Q: A tyrosine stands on a helix at one end of this site, with leucines and arginines close by. What protein is it in, and what faces it?

A: The target is a histidine phosphatase family protein from Nocardia testacea, possibly just one domain of it. Facing it is a 66-residue minibinder with two helices. All structures here are computed, and so is each rise or fall in binding, with no measurement to confirm it.

Q: The target sequence is: MIMIRHGATGDHARDDIQGPGGGPGLSPRGYRQALGVANRLVIGQEAISAVYSTPLTSAVQTARLIATALHLPLSYDLPAPDRTSHPDSVEPRSAEVRQMGECLERIIERHPGETVILVCHRASIIAAELYFRPAPLESATGAVDHAGITEWECVPVENPEPRLRRWQRLRHNDIAHRMFDALGE

The starting binder, our first baseline, is: SRERRMERLQRRNSRAFARVLAEQLGIDLDDDDDDGDGDDDDKRALFRELIITNMLMIYVNFFLFN

How do they meet?

A: The binder's first helix lies against target Y31, the tyrosine you describe, and L35, L65 and T68. Its second runs past target R32 and N39 toward a loop carrying M179 and F180.

Q: What happens when the binder takes F to A at position 17, D to S at position 39 and L to P at position 64?

A: Predicted affinity decreases sharply, and the mutant cannot be placed reliably. In the baseline, F17 rests on target L35 and L65, L64 meets target M179, and D39 has no lasting contact. Alanine probably leaves a hollow and proline may disrupt the second helix, but their effects cannot be separated.

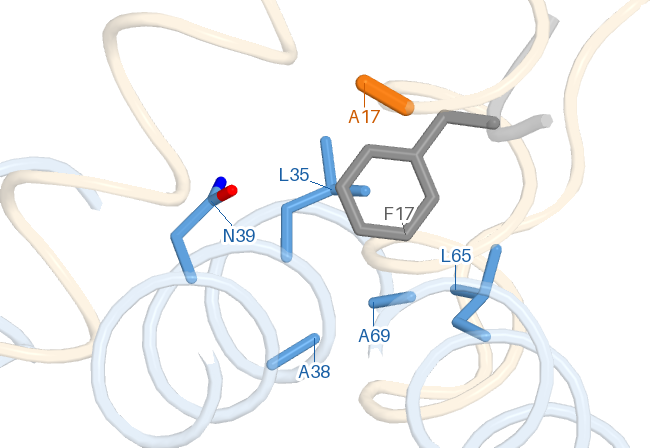
F to A at position 17, overlaid on the baseline pose near target L35, L65 and A69, with the old side chain gray, the new one orange and target residues blue. Here and below, any dashes link polar atoms that lie close in one sampled model; the text follows the consensus of the predictions, so the two can differ.

Q: And N to H at position 66?

A: Predicted binding is essentially unchanged, so the baseline stays. This is the binder's last residue, and neither side chain holds a contact with the target.

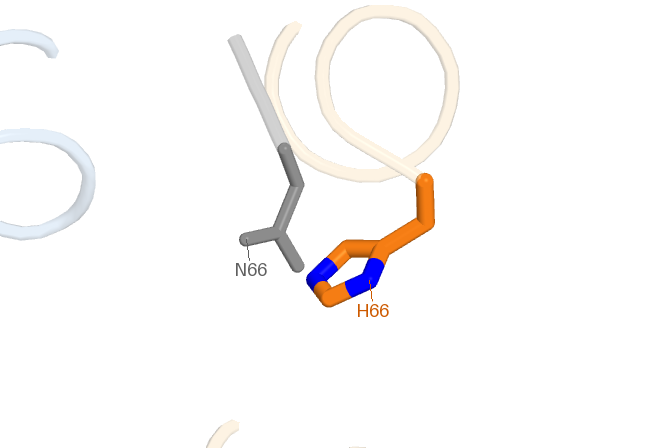
N to H at position 66, with the old binder overlaid on the new pose and no target residue near enough to draw.

Q: What about L to I at position 56?

A: There is no clear predicted gain or loss, and leucine stays. L56, on the second helix, leans on target F180, whereas isoleucine only grazes target L183. That F180 contact seems dispensable in this setting.

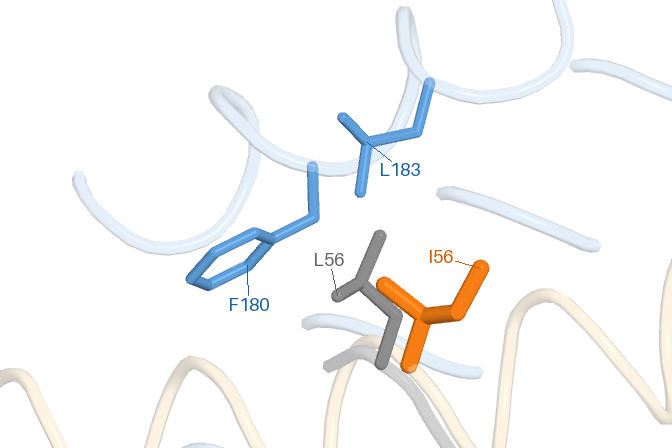
L to I at position 56, with target F180 and L183.

Q: How does N to Q at position 61 fare with F to Y at position 62?

A: The pair is predicted to boost binding greatly, and becomes the baseline. N61, on the second helix, only brushes the target. Glutamine, one carbon longer, hydrogen bonds to the backbone of target G36 and R40 and lies against R40. Position 62 skims target I43 with either ring. On the first helix, L9 and L21 gain packing, and N13 bonds to target N39. The extra reach at 61 is a plausible explanation, though neither mutation is tested alone.

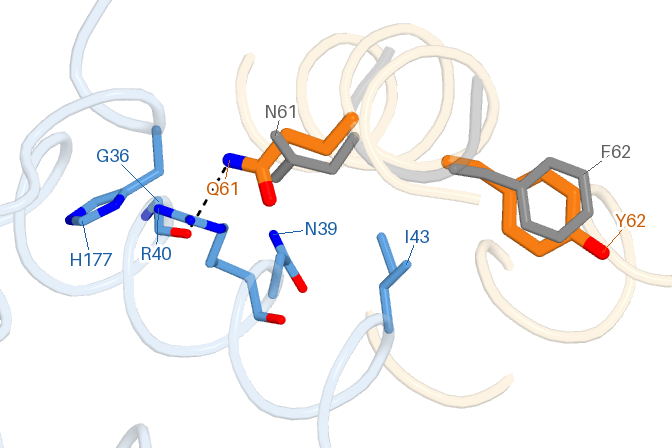
N to Q at position 61 and F to Y at position 62, with target G36, N39, R40 and I43.

Q: What does N to V at position 13 do?

A: Predicted affinity increases, and valine is carried forward. This first-helix position trades its hydrogen bond with target N39 for packing against target V42. Binder R12 now bonds to the backbone of target A69, and A16 and F17 reach target T68, while L9 and M57 each lose a contact. A nonpolar side chain probably suits V42 and lets the helix settle differently.

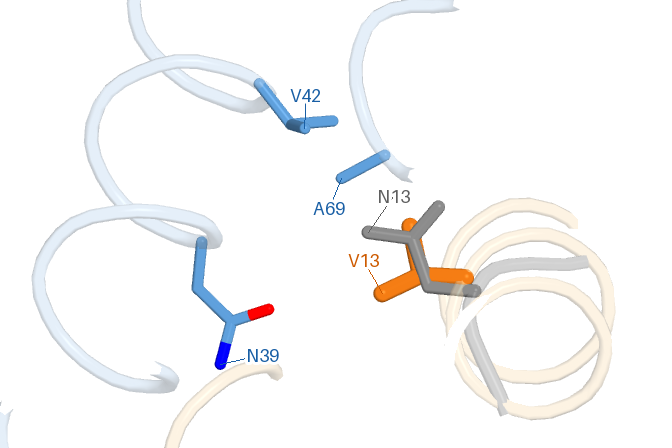
N to V at position 13, with target N39, V42 and A69.

Q: Suppose we make L to Y at position 50 and I to T at position 58?

A: That is a large predicted loss, with no dependable pose, so neither is kept. On the baseline's second helix, L50 sits against target Y31 and L35, and I58 against target N39. Tyrosine may be too bulky and polar for leucine's place, though threonine could contribute too.

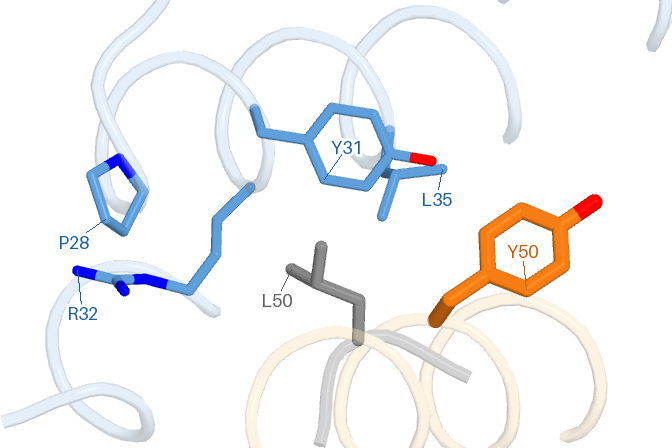
L to Y at position 50, with target P28, Y31, R32 and L35.

Q: What of A to E at position 16, M to Q at position 57 and I to V at position 58?

A: This mutant is expected to be a stronger binder, and all three enter the baseline. A16 touches target T68, while glutamate reaches target H71 and hydrogen bonds to it. M57 packs against target L35 and F180. Glutamine keeps L35 and adds hydrogen bonds to target N39 and the backbone of R32, G36 and M179. Position 58 stays on N39, and binder Q61 gains a bond to the backbone of target H177. An amide at 57 appears to tie the target's helix and loop together, but credit belongs to the set.

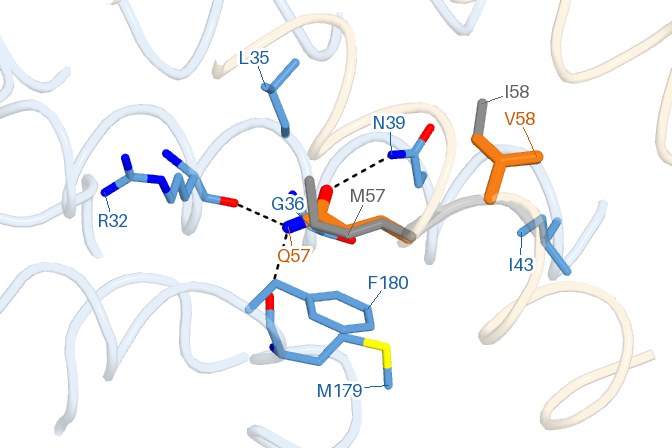
M to Q at position 57 and I to V at position 58, with target R32, L35, G36, N39 and M179.

Q: And Q to V at position 24 with Q to F at position 61?

A: Predicted binding is much weaker, and both glutamines stay. Valine still packs on target Y31 and makes a backbone bond with target I17, but loses Q24's hydrogen bond to Y31. Phenylalanine at 61 touches a broad patch, including target I43 and F180, yet gives up the backbone bonds to target G36, R40 and H177. Added packing seemingly cannot make up for the lost polar contacts.

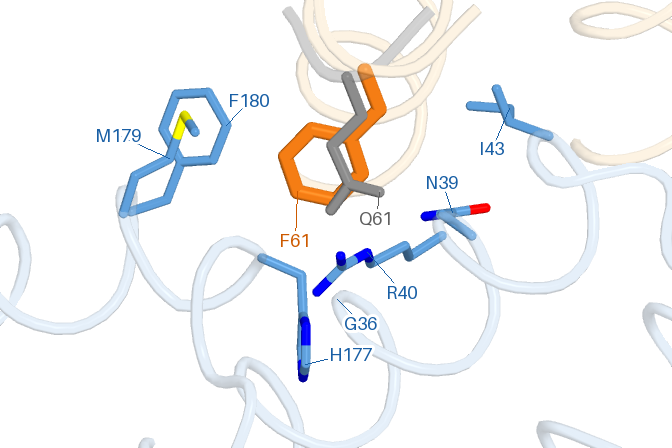
Q to F at position 61, with target G36, R40, I43, H177 and F180.

Q: What about D to G at position 34?

A: Predicted affinity holds about level, and the baseline stands. The position lies in the loop between the binder's helices, where neither residue steadily engages the target.

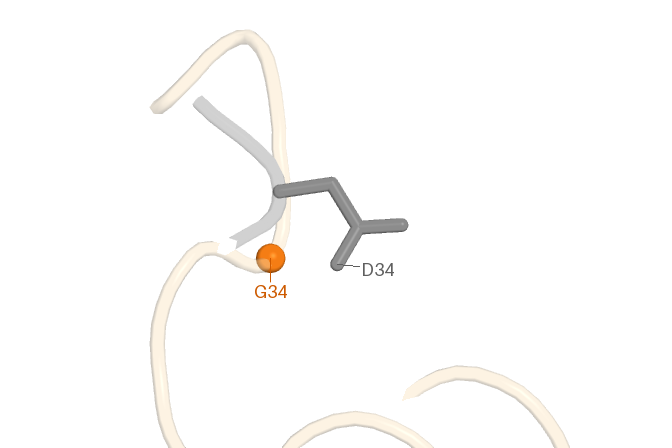
D to G at position 34, with no target residue near enough to draw.

Q: How about F to H at position 17 and Y to F at position 62?

A: They are predicted to diminish binding severely, leave the pose uncertain, and are dropped. Baseline F17 fills a largely nonpolar patch of target L35, A38, L65, T68 and A69, while Y62 rests on target I43. Histidine's smaller, polar ring is the likelier cause, since the starting binder already has phenylalanine at 62.

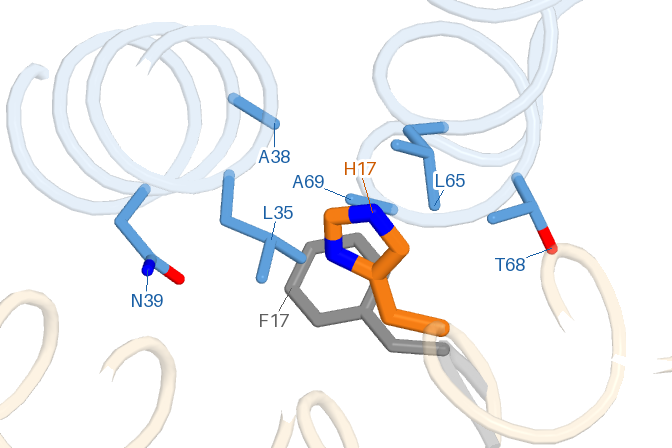
F to H at position 17, overlaid on the baseline pose with target L35, A38, L65, T68 and A69.

Q: And F to L at position 17 with L to N at position 56?

A: Predicted affinity decreases, so the baseline remains. Leucine keeps target L65, T68 and A69 but misses L35 and A38, and asparagine hardly reaches target F180. Binder Q24, Q57 and Q61 each lose a hydrogen bond, despite some new contacts elsewhere. Leucine may fill the patch only partly, though position 56 could share responsibility.

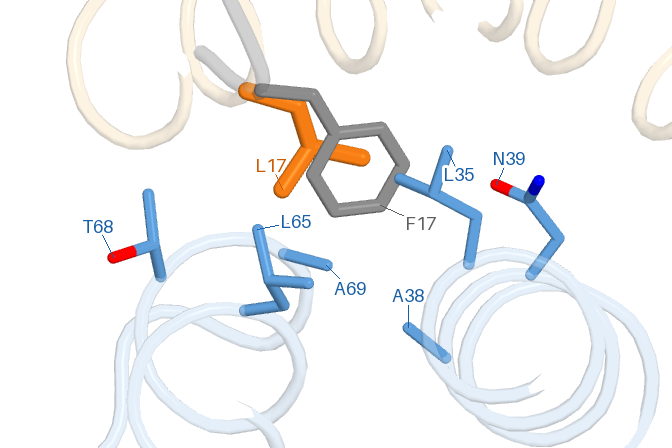
F to L at position 17, with target L35, A38, L65, T68 and A69.

Q: What follows from R to I at position 12 and Q to P at position 24?

A: A far weaker binder is expected, with no trustworthy placement, and both are discarded. In the baseline, R12 bonds to target H71 and the A69 backbone, and Q24 to target Y31. Neither new side chain can hydrogen bond, and proline probably distorts the first helix as well.

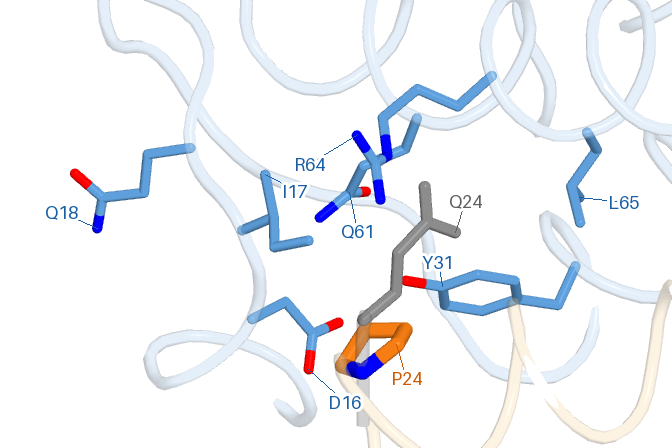
Q to P at position 24, with target Y31, Q61, R64 and L65.

Q: What about E to M at position 49, L to F at position 50 and V to I at position 58?

A: The predicted loss is large and the pose unresolved, so none is adopted. Methionine cannot make E49's salt bridge with target R32, and phenylalanine may crowd L50's space among target Y31, R32 and L35. Isoleucine at 58, beside target N39, is less suspect because earlier baselines carry it.

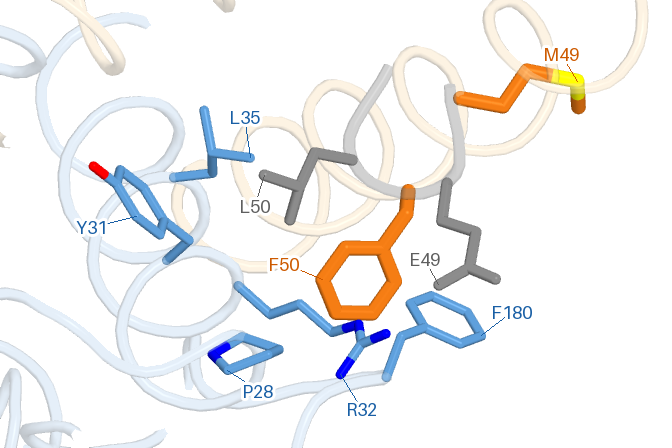
L to F at position 50 and E to M at position 49, overlaid on the baseline pose with target Y31, R32 and L35.

Q: And E to K at position 49, L to I at position 56 and L to D at position 64?

A: Predicted binding is far weaker, no convincing pose emerges, and the baseline holds. Lysine would put a positive charge by target R32, likely turning attraction into repulsion. Aspartate adds a charge where L64 grazes target M179, and is a poor helix former. The mutation at 56, by target F180, makes little difference alone in the starting binder.

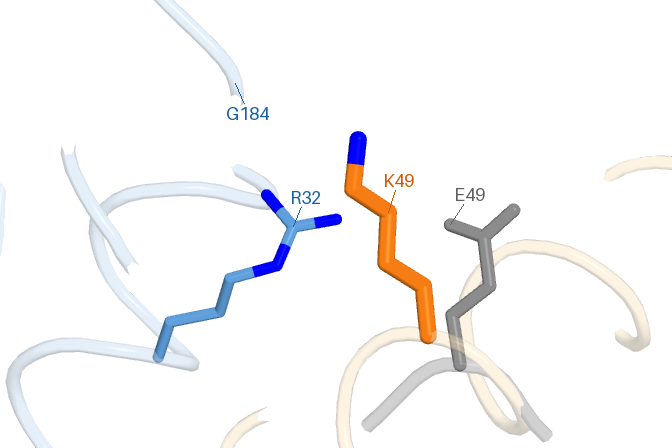
E to K at position 49, overlaid on the baseline pose with target R32 and G184.

Q: How do L to V at position 25, L to I at position 46 and L to I at position 56 fare?

A: Predicted affinity decreases steeply, and the leucines stay. Position 25 slips to a faint touch on target Y31, position 46 does the same on target P28, and position 56 leaves target F180. E49's salt bridge and Q57's bond to target M179 also go, though a few contacts form elsewhere. All three replacements branch next to the backbone, which may cost reach and helix stability.

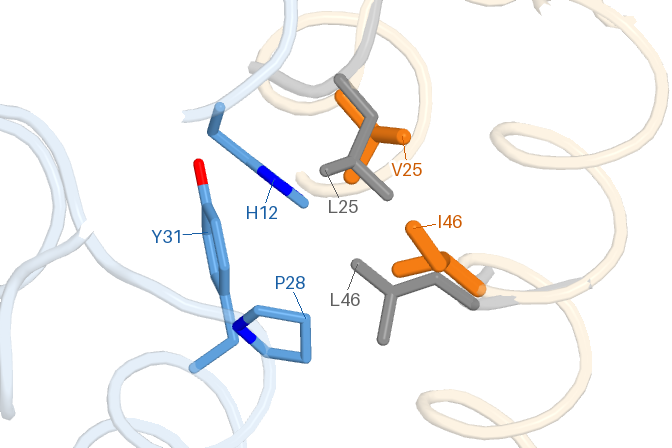
L to V at position 25 and L to I at position 46, with target P28 and Y31.

Q: What about F to G at position 17 and Q to N at position 57?

A: The combination is predicted to diminish binding greatly, lacks a reliable pose, and is set aside. Glycine removes the ring lying on target L35 and L65 and tends to loosen helices. Asparagine keeps the amide but may be too short to span target R32, G36 and M179. Either could be responsible.

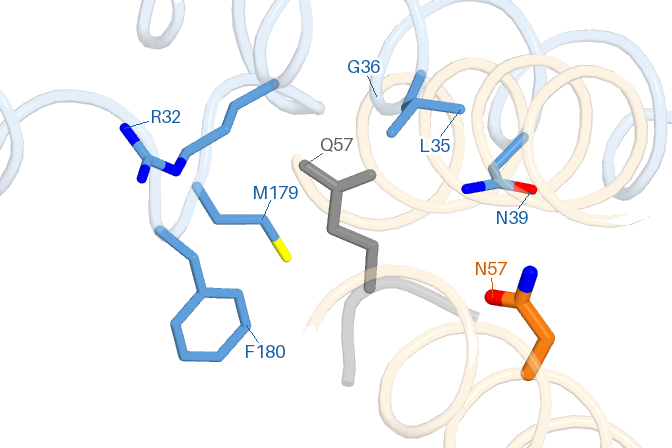
Q to N at position 57, overlaid on the baseline pose with target R32, G36, N39 and M179.

Q: And L to E at position 50?

A: This mutant is expected to be a much weaker binder, its placement is doubtful, and leucine stays. Although target R32 is near, L50 also packs against target Y31 and L35, so glutamate would probably bury a charge on a nonpolar surface. Here the loss traces to position 50 alone.

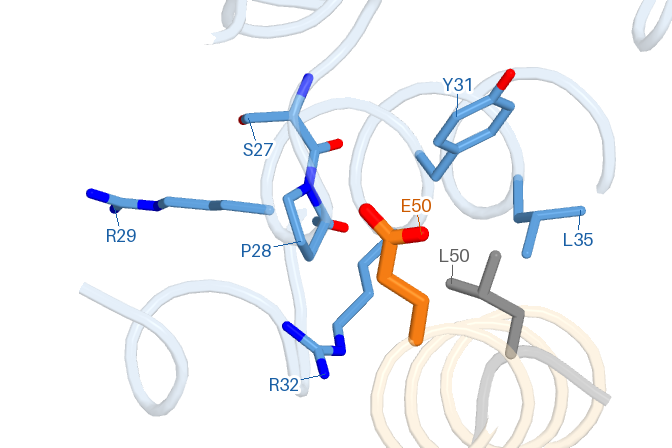
L to E at position 50, overlaid on the baseline pose with target Y31, R32 and L35.

Q: Which design comes out best?

A: The baseline carrying V13, E16, Q57, V58, Q61 and Y62, whose predicted binding is far stronger than the start's, with a confidently modelled interface. Its sequence is: SRERRMERLQRRVSREFARVLAEQLGIDLDDDDDDGDGDDDDKRALFRELIITNMLQVYVQYFLFN

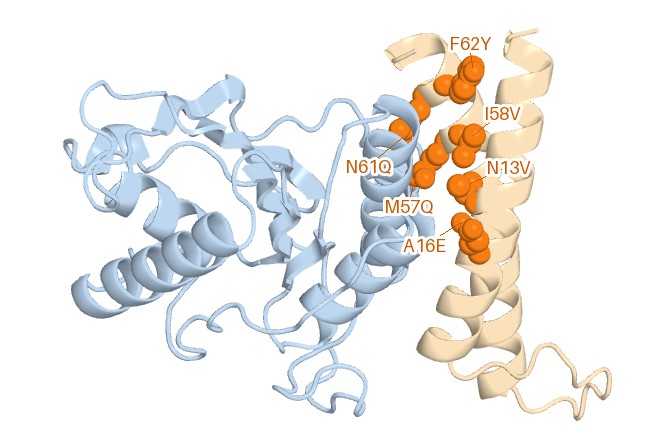
The final complex, with the target pale blue, the binder pale orange and side chains that differ from the start as orange spheres.

Q: So what does this target want from a binder?

A: The predictions favor nonpolar packing flanked by polar side chains with enough reach. For packing, they favor binder F17 on the patch around target L35 and L65, L50 against target Y31 and L35, and leucines at 25 and 46. Valine is preferred to asparagine at 13, although its V42 contact does not persist in the final model.

For hydrogen bonds, they favor glutamines at 57 and 61 reaching the target's backbone around G36 and the H177 to M179 loop, Q24 at target Y31, and R12 and E16 at target H71. Binder E49 supplies a negative partner for target R32.

They disfavor smaller or polar residues at 17, a charge or aromatic ring at 50, loss of the acid at 49 or the glutamines' hydrogen bonds, and proline in either helix. Most of this rests on combined mutations, so the evidence is most direct at 13 and 50. Positions 34 and 66 appear indifferent to the mutations tried.